The target was NAD kinase from Nonomuraea.

Target sequence: MGMVGTVGLVLHPRRDSEEAIKDILRWADGRRVTVLGLPEEVGRIDCSAVAVDADALVERSDLLVSLGGDGTMLRTMRLIAGRRTPVLGVNLGRLGFLAEIDVRDLPATLSAIDSHAYAVEPRMAVRAKLGEEEVTAFNDIALARIPGEGLAAISVTPAGDPFVRYAADAVIVATSTGSTAYSFSAGGPIVSPRVEAVLVVPAAAHSVFNRALVLPADEEVTLEVLPSSGRVAVEVDGAVHAHLCPGDQVSIVAVPGAANVVRVGSTFYERARRKLGVEGSTAAG

Starting minibinder sequence: MSEELEKLAEAMFKLAEIVEDLAYEVPDGEYYFEVMLNFYKDQFRGSAEHFQETGDEKLFLNYVKYYLTKFIENIREYLERKSQ

Predicted structure:
């Protein structure tokens, strides 16, 4: 008997994944594997996947399969965060940094996973406490200026040792995975997902010091909203979650191994080369 | 009043969906544009979600005004580069 008894699906809200789901169901039927999905997602598609709520999906699945793009994969990782259940990113025609596998390879990939012939790549998250609530991000947590209230003026204290003050549109605390997201657009470095590091990247910095920091993943980073700052938004994987006032602080820690991503044939550098379009940049003249 | 802003929030969710779909269709080699689209999609969706949770009308209007303006500016700049 294989390793996988139950496969949970997480679908793109609007992309057609019917053929991929049919391939999964065909694979599963031949192996007596149960296929679960969320009601609002599998209900859109007339299929035999069993609709369950998010708690049941997470608790019952031996494997989560994301059908979509990197956004769908990110949502899948947040859903399973803190559990060992592997997650597989399947694209629907557009290669992603996380949605690595082409739907045409899906049955073979599922069989490899079922026979333990695969590897996982642990992905870190960053976590912050906001009052009584904890927030977790797989790309980044950012303190961003609020329109009309001036710049974000943020003091950064790694490992309890005050280091730098930024005046910027935002200060981004990113994971290695997040190095290709907001941090990337802000001029931060691309970081291999195998590197356990936290990036601190100012977006559109107006301060004298405008360089990013790369910090060990085992250090706590405290961000303080300085008295000279306007209020700031706390953005968690791009979504506004809360607001902080001058004098408020947030401490951010890395969470190693927060999700286990199935690693498939393409390397991170191969995917980055394709998405960035640098393949032609090596051509002579 | 607040009914009008609820409709604006729903329009921002729709806009986020449109922008998300555009980002998905960005060809390989245009990743800077894809990232930019996803950033604004997140701002449009996130500000609308926050408004629905808190009811902060003034903050929501500030986000909409600012991010729509910046989005248009960035689209224009991208298109100008492509026309060269």
């Amino acid at each position: 008997m294989g390793m996988v008894g139950t496969v949970g699906l997480v679908l793109h809200p609007r992309r057609d994944s019917e053929e991929a789901i049919k391939d999964i169901l065909r694979w599963a039927d031949g192996r007596r594997v149960t296929v679960l999905g969320l009601p609002e997602e599998v209900g859109r598609i007339d299929c035999s996947a069993v609709a369950v709520d998010a708690d049941a999906l997470v608790e019952r699945s031996d494997l989560l399969v994301s059908l979509g793009g990197d956004g769908t994969m990110l949502r899948t990782m947040r859903l399973i965060a803190g559990r060992r259940t592997p997650v597989l990113g399947v694209n629907l025609g557009r290669l992603g940094f996380l949605a690595e596998i082409d739907v045409r390879d899906l049955p073979a990939t599922l069989s490899a996973i079922d026979s333990h012939a695969y590897a996982v790549e642990p992905r870190m998250a960053v976590r912050a406490k906001l009052g009584e609530e904890e927030v977790t991000a797989f790309n980044d947590i950012a303190l961003a200026r609020i329109p009309g209230e001036g710049l974000a003026a943020i003091s950064v204290t790694p490992a309890g040792d005050p280091f730098v003050r930024y005046a910027a549109d935002a200060v981004i605390v990113a994971t290695s995975t997040g190095s290709t997201a907001y941090s990337f657009s802000a001029g931060g470095p691309i970081v291999s997902p195998r590197v356990e590091a936290v990036l601190v990247v100012p977006a559109a910095a107006h301060s004298v010091f405008n360089r990013a920091l790369v910090l060990p993943a085992d250090e706590e980073v405290t961000l303080e909203v300085l008295p000279s700052s306007g209020r700031v938004a706390v953005e968690v994987d791009g979504a506004v979650h809360a607001h902080l006032c001058p004098g408020d602080q947030v401490s951010i820690v890395a969470v190693p191994g927060a999700a286990n991503v199935v690693r498939v044939g393409s390397t991170f550098y191969e995917r980055a080369r394709r998405k960035l379009g640098v393949e032609g940049s090596t051509a002579a003249g | 009043m607040s009914e009008e802003l609820e409709k604006l929030a729903e329009a921002m969710f729709k806009l986020a969906e449109i922008v998300e779909d555009l980002a998905y269709e960005v060809p390989d080699g245009e990743y800077y544009f894809e990232v930019m689209l996803n950033f604004y999609k997140d701002q449009f969706r996130g500000s609308a979600e926050h408004f629905q949770e808190t009811g902060d009308e003034k903050l929501f209007l500030n986000y909409v005004k600012y991010y729509l303006t910046k989005f248009i500016e960035n689209i224009r700049e991208y298109l100008e580069r492509k026309s060269q």

Nothing was measured in a laboratory; all structures and binding outcomes here were computed.

The first variant was D21K+P27F+Y31L+Y67L. Binder Asp21 had formed a salt bridge with target Arg14, and binder Tyr31 had sat among target Phe97, Thr180, Phe184, Lys275 and Leu276; the other two positions made only glancing contact. Predicted binding was much weaker than for the starting design. No reliable pose emerged, but reversing a paired charge and shrinking a well-packed side chain were both plausible causes.

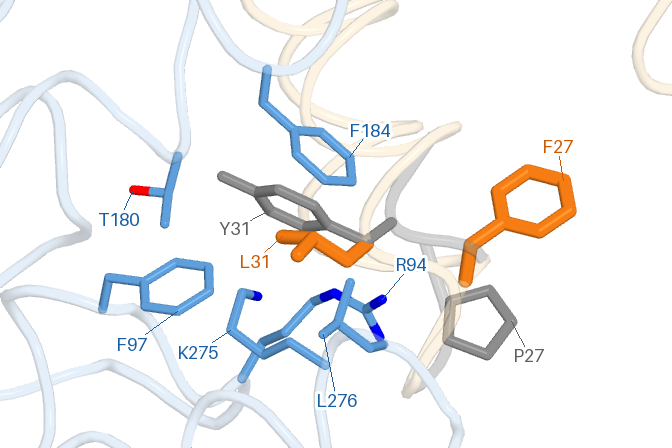
Y31L and P27F near target Arg94, Phe97 and Phe184, with old side chains gray, new ones orange and target residues blue. Only one of the repeated predictions is pictured each time, with dashes for its possible hydrogen bonds; a bond that most other predictions lack is treated as absent in the text.

D21N+Y24Q+V35A+Y63K also changed that aspartate, along with binder Tyr24, which lay against target Arg15 and Arg94, binder Val35, which grazed target Ala181, and binder Tyr63, which touched target Pro147 and His243. The calculation strongly disfavored it. The binder could not be placed with confidence, perhaps because a charge and two aromatic contacts went together.

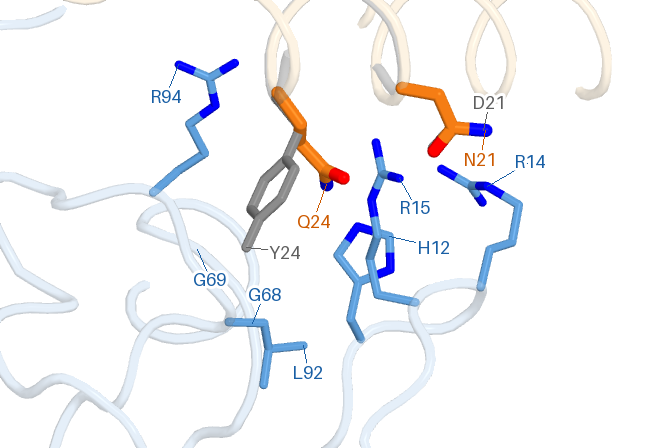
Y24Q and D21N, laid onto the earlier design's pose, near target Arg14, Arg15 and Arg94.

Y24I+G29D+L59V altered binder Tyr24, Gly29 and Leu59. The glycine had hydrogen-bonded to the backbone of target Arg274 and Lys275, and the leucine had rested on target His243. By the model, binding was far less likely. There was no trustworthy pose to inspect, though the loop may have lacked room for a side chain at position 29.

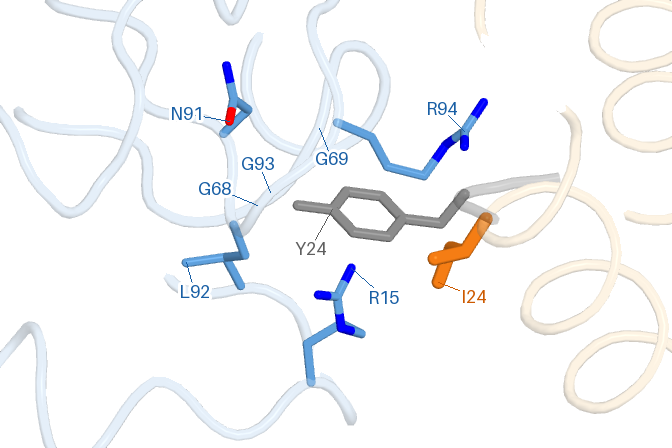
Y24I beside target Arg15, Leu92 and Arg94.

Y24F+Y31P+E34N+F39Y revisited two binder tyrosines and changed binder Glu34, paired with target Lys275, and binder Phe39, packed against target Tyr182. Predicted binding was weaker. The proline kept only target Phe184 and Leu276 from the tyrosine's pocket, and the asparagine made no steady contact. A half-empty pocket and a missing salt bridge probably contributed.

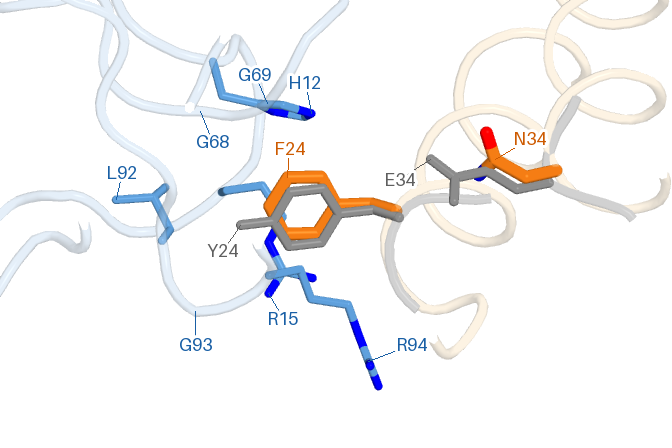
Y24F and E34N with target His12, Arg15 and Arg94.

In E17A+P27V+E34Y+L59N, the old residues had respectively touched target Arg14, brushed Arg94, paired with Lys275 and leaned on His243. This variant was disfavored, leaving the starting design as the current lead. The new valine packed against target Arg94 and the tyrosine reached target Leu95, apparently without repaying the lost salt bridge and leucine packing.

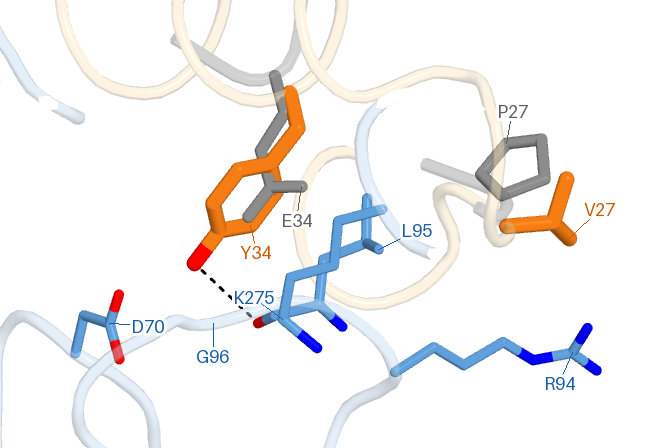
E34Y and P27V near target Arg94, Leu95 and Lys275.

Y31F+F39Y+H50W+E53K swapped the aromatics at binder positions 31 and 39. It also replaced binder His50, which touched target Val240 and His243, and binder Glu53, which had no steady partner. Predicted binding was stronger, and this became the current lead. Binder Phe31 kept the pocket's packing, binder Tyr39 added a hydrogen bond to target Tyr182, and binder Trp50 spread across target Val240 through His243, while the lysine only skimmed target His241. Broader packing and the new bond were likely reasons, though no mutation was tested alone.

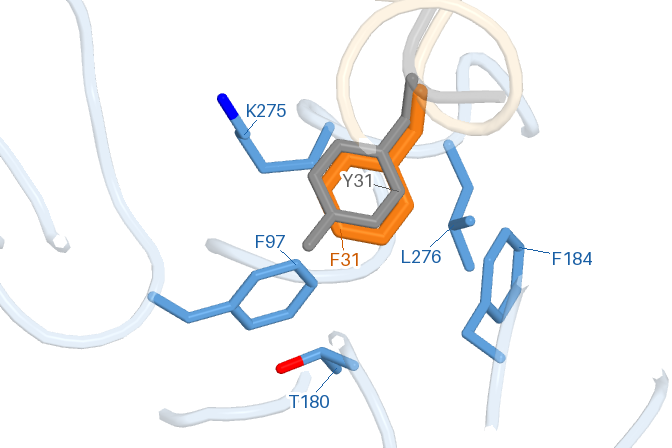
Y31F among target Phe97, Thr180, Phe184, Lys275 and Leu276.

On that lead, E17Q+Y32I+Y63L changed binder Glu17, beside target Arg14, binder Tyr32, on target Phe184 and Ser185, and binder Tyr63, on target Pro147. The model found it far less likely to bind. It gave no dependable pose; possibly the branched side chains covered those surfaces less well than the tyrosines had.

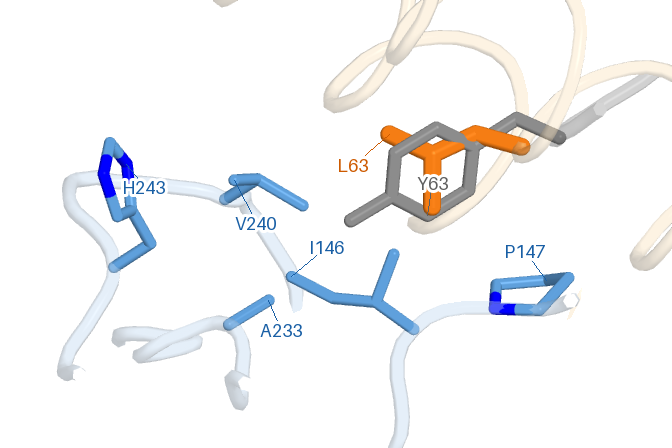
Y63L near target Ile146, Pro147 and His243.

E25F+E34L+Y63N replaced the glutamates paired with target Arg15 and Lys275, plus the tyrosine on target Pro147. Predicted binding weakened. All three new side chains made only marginal contact, suggesting that hydrophobic residues were poor substitutes opposite these positive charges and that asparagine was too short.

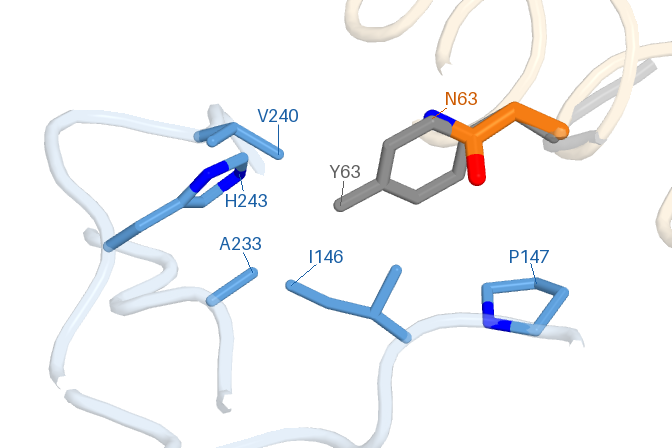
Y63N beside target Pro147, Val240 and His243.

E25A+G29A+Y32M+D42E changed the glutamate facing target Arg15, the glycine bonded to target Lys275, the tyrosine on target Phe184 and the aspartate against target Gly238. It was heavily disfavored by the calculation. Binder Met32 and Glu42 kept their predecessors' contacts, but binder Ala25 lost the salt bridge and Ala29 the backbone bond, which pointed to the alanines as the likelier cost.

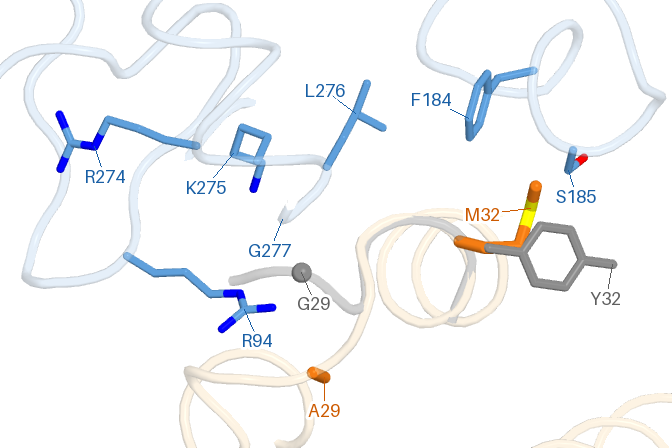
Y32M and G29A with target Arg94, Phe184, Ser185 and Lys275.

D21K+Y24L+E25W+D28Q rewrote three positions facing target Arg14, Arg15 and Arg94, as well as binder Asp28, which paired with target Arg274. Binding became less likely, by the model. The leucine still packed against target Arg15, but the lysine found no steady partner and the other two hardly touched. Removing acids from an arginine-rich surface probably outweighed a new salt bridge from binder Glu34 to target Arg94.

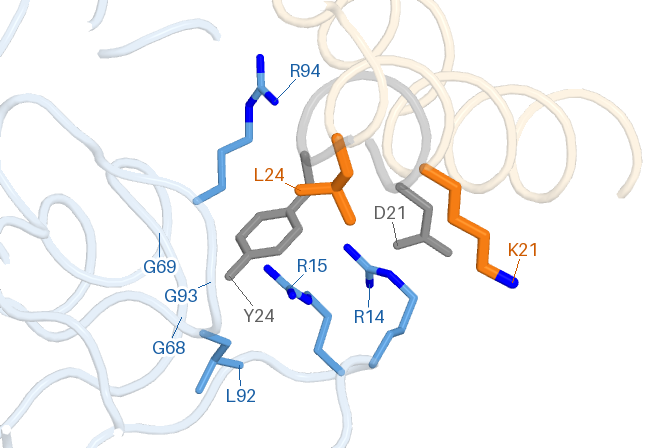
Y24L and D21K near target Arg14, Arg15 and Arg94.

F31Y+Q43K+W50F+Y63R involved the pocket phenylalanine, the glutamine hydrogen-bonded to target Glu235, and the rings on target His243 and Pro147. Predicted binding was about the same, and the lead was retained. Binder Lys43 formed a salt bridge with target Glu235, and binder Arg63 touched target Pro147 and His243, showing that a ring was not essential there. The tyrosine refilled the pocket, while binder Phe50 covered less surface, so gains and losses may have cancelled.

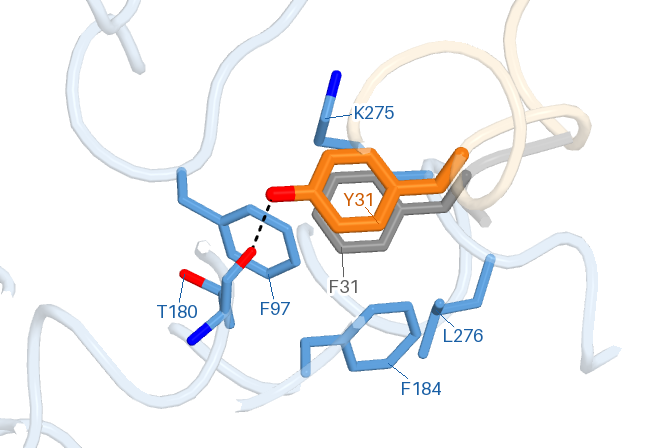
F31Y among target Phe97, Thr180 and Phe184.

Before D28E+Y39D+Y67H, binder Asp28 had paired with target Arg274, binder Tyr39 had bonded to target Tyr182, and binder Tyr67 had grazed target Pro147 and Glu235. The calculation showed no clear preference, and the mutations were not kept. The glutamate preserved the salt bridge, the aspartate touched target Tyr182 and bonded to Ser185, and the histidine made no steady contact, apparently an even exchange.

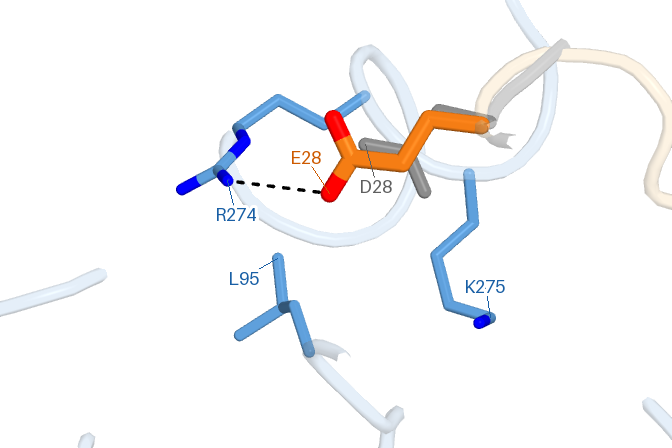
D28E beside target Arg274 and Lys275.

E25Q+P27T+E30L+N62E changed the glutamate paired with target Arg15 and three residues that only brushed target Arg94, Lys275 and Pro147. Predicted binding was essentially unchanged, so the lead stood. Binder Gln25 lost the salt bridge but kept its backbone bond to target Arg94, and the others remained peripheral. The charge at position 25 therefore seemed dispensable.

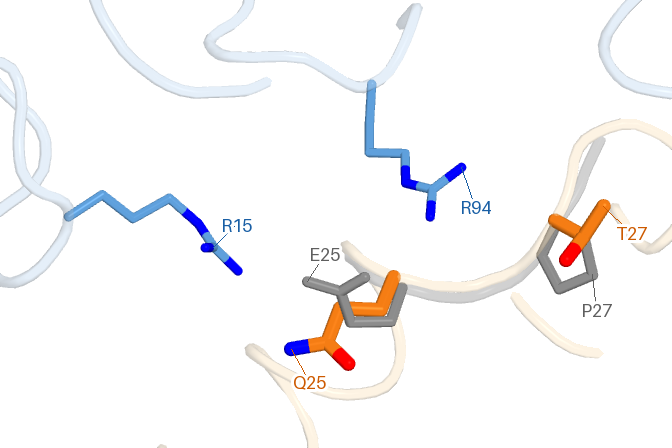
E25Q and P27T near target Arg15 and Arg94.

D21W+F31Y+W50H+Y66E replaced the aspartate bridging target Arg14 and Arg15, the pocket phenylalanine, the tryptophan along target Val240 through His243, and a tyrosine on target Pro147. Much weaker binding was predicted. Binder Tyr31 filled the pocket and Glu66 paired with target Arg145, but binder Trp21 lost the salt bridges and His50 reached only target His243. Those losses probably dominated.

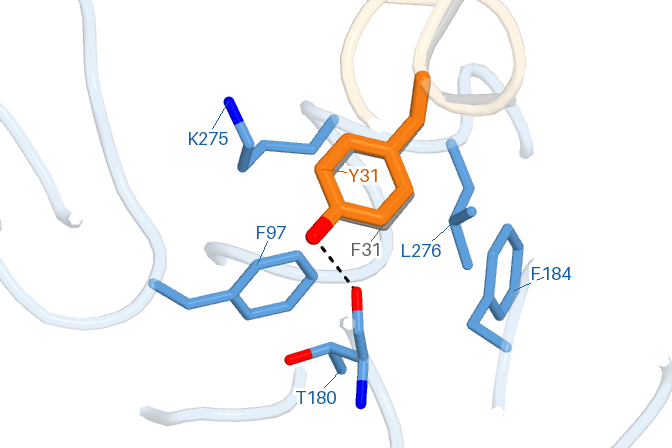
F31Y with target Thr180, Phe184 and Leu276.

V26I+F31K+Y32F altered a valine grazing target Arg94 and the neighboring binder aromatics that both touched target Phe184. The calculation disfavored it by a wide margin. The isoleucine stayed peripheral, binder Lys31 lost target Thr180 and Lys275, and binder Phe32 kept only target Ser185. Placing a positive charge in a largely hydrophobic pocket beside a target lysine was probably costly, although the lost hydroxyl may also have mattered.

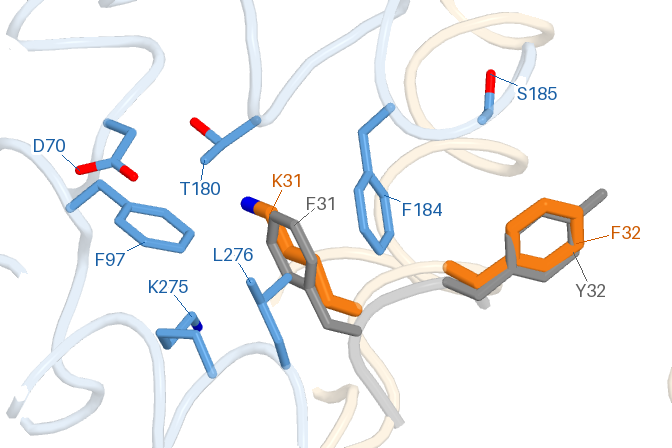
F31K and Y32F near target Phe97, Phe184, Ser185 and Lys275.

In E17N+D42N+N74T, the two acids had packed against target Arg14 and Gly238, while binder Asn74 had no steady contact. The variant was more likely to bind, by the model, and became the current lead. Binder Asn17 added hydrogen bonds to target Arg14, binder Asn42 stayed on target Gly238, and the threonine remained unengaged. The shorter amide may have suited the arginine better, though its effect was not isolated.

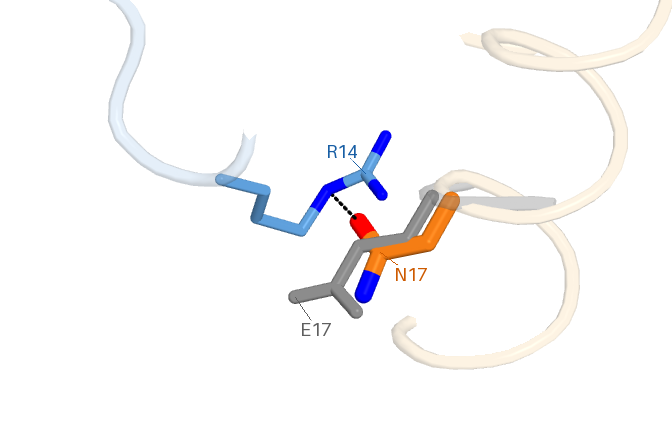
E17N beside target Arg14.

A11E+Y24E+G46S+L59E was made on that lead. Binder Tyr24 had packed against target Arg15 and Arg94 and bonded to nearby backbone, binder Leu59 had skimmed target Ile146, Arg231 and His243, and the other two lacked steady contacts. The calculation favored it, and all four mutations were kept. Binder Glu24 paired with target Arg15 and bonded to His12; binder Glu59 paired with target Arg231 and bonded to His243; binder Ser46 bonded to the backbone of target Val240. Binder Glu11 found no partner. Matching positive charges at both ends of the interface likely helped.

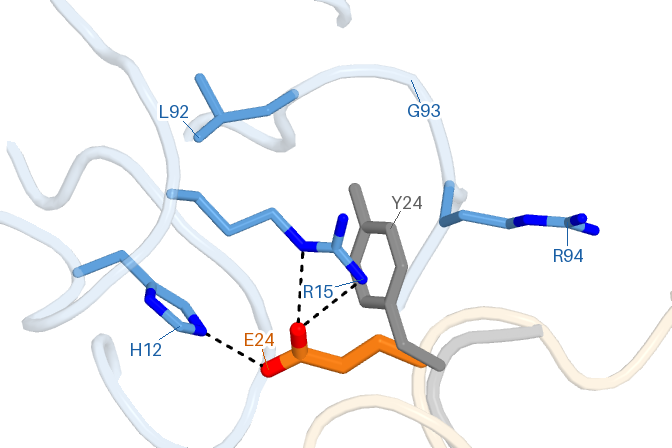
Y24E near target His12, Arg15 and Arg94.

This last variant was the best overall, with far stronger predicted binding than the start and a confidently modelled interface. It carried A11E+E17N+Y24E+Y31F+F39Y+D42N+G46S+H50W+E53K+L59E+N74T.

Final sequence: MSEELEKLAEEMFKLANIVEDLAEEVPDGEFYFEVMLNYYKNQFRSSAEWFQKTGDEKEFLNYVKYYLTKFIETIREYLERKSQ

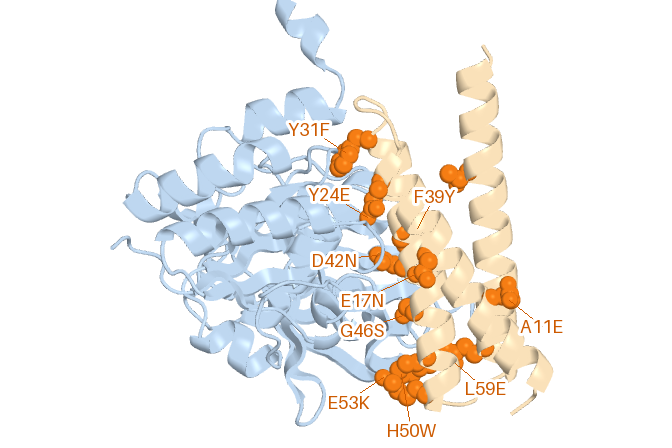
The final complex, with the target pale blue, the binder pale orange and side chains that differ from the start as orange spheres.

Because mutations always came in groups, the preferences at single positions remained inferences. The predictions favored an acidic, hydrogen-bonding first helix opposite target His12, Arg14 and Arg15, supplied by binder Asn17, Glu20, Asp21 and Glu24, with glutamate or glutamine at 25. In the middle, they favored binder Gly29 against the backbone of target Lys275, binder Glu34 opposite that lysine's charge, phenylalanine or tyrosine at 31 in the pocket around target Phe97 and Phe184, and binder Tyr32 alongside. At the far end, they favored binder Ser46 and the broad ring of Trp50 along target Val240 through His243, binder Glu59 facing target Arg231, and a large side chain at 63, tyrosine or arginine, over target Pro147.

Binder positions 39 and 43 tolerated other polar residues. Every variant that replaced binder Asp21, Gly29, Tyr32 or Glu34, or put a nonaromatic residue at 31, had weaker predicted binding, which made those the changes to avoid.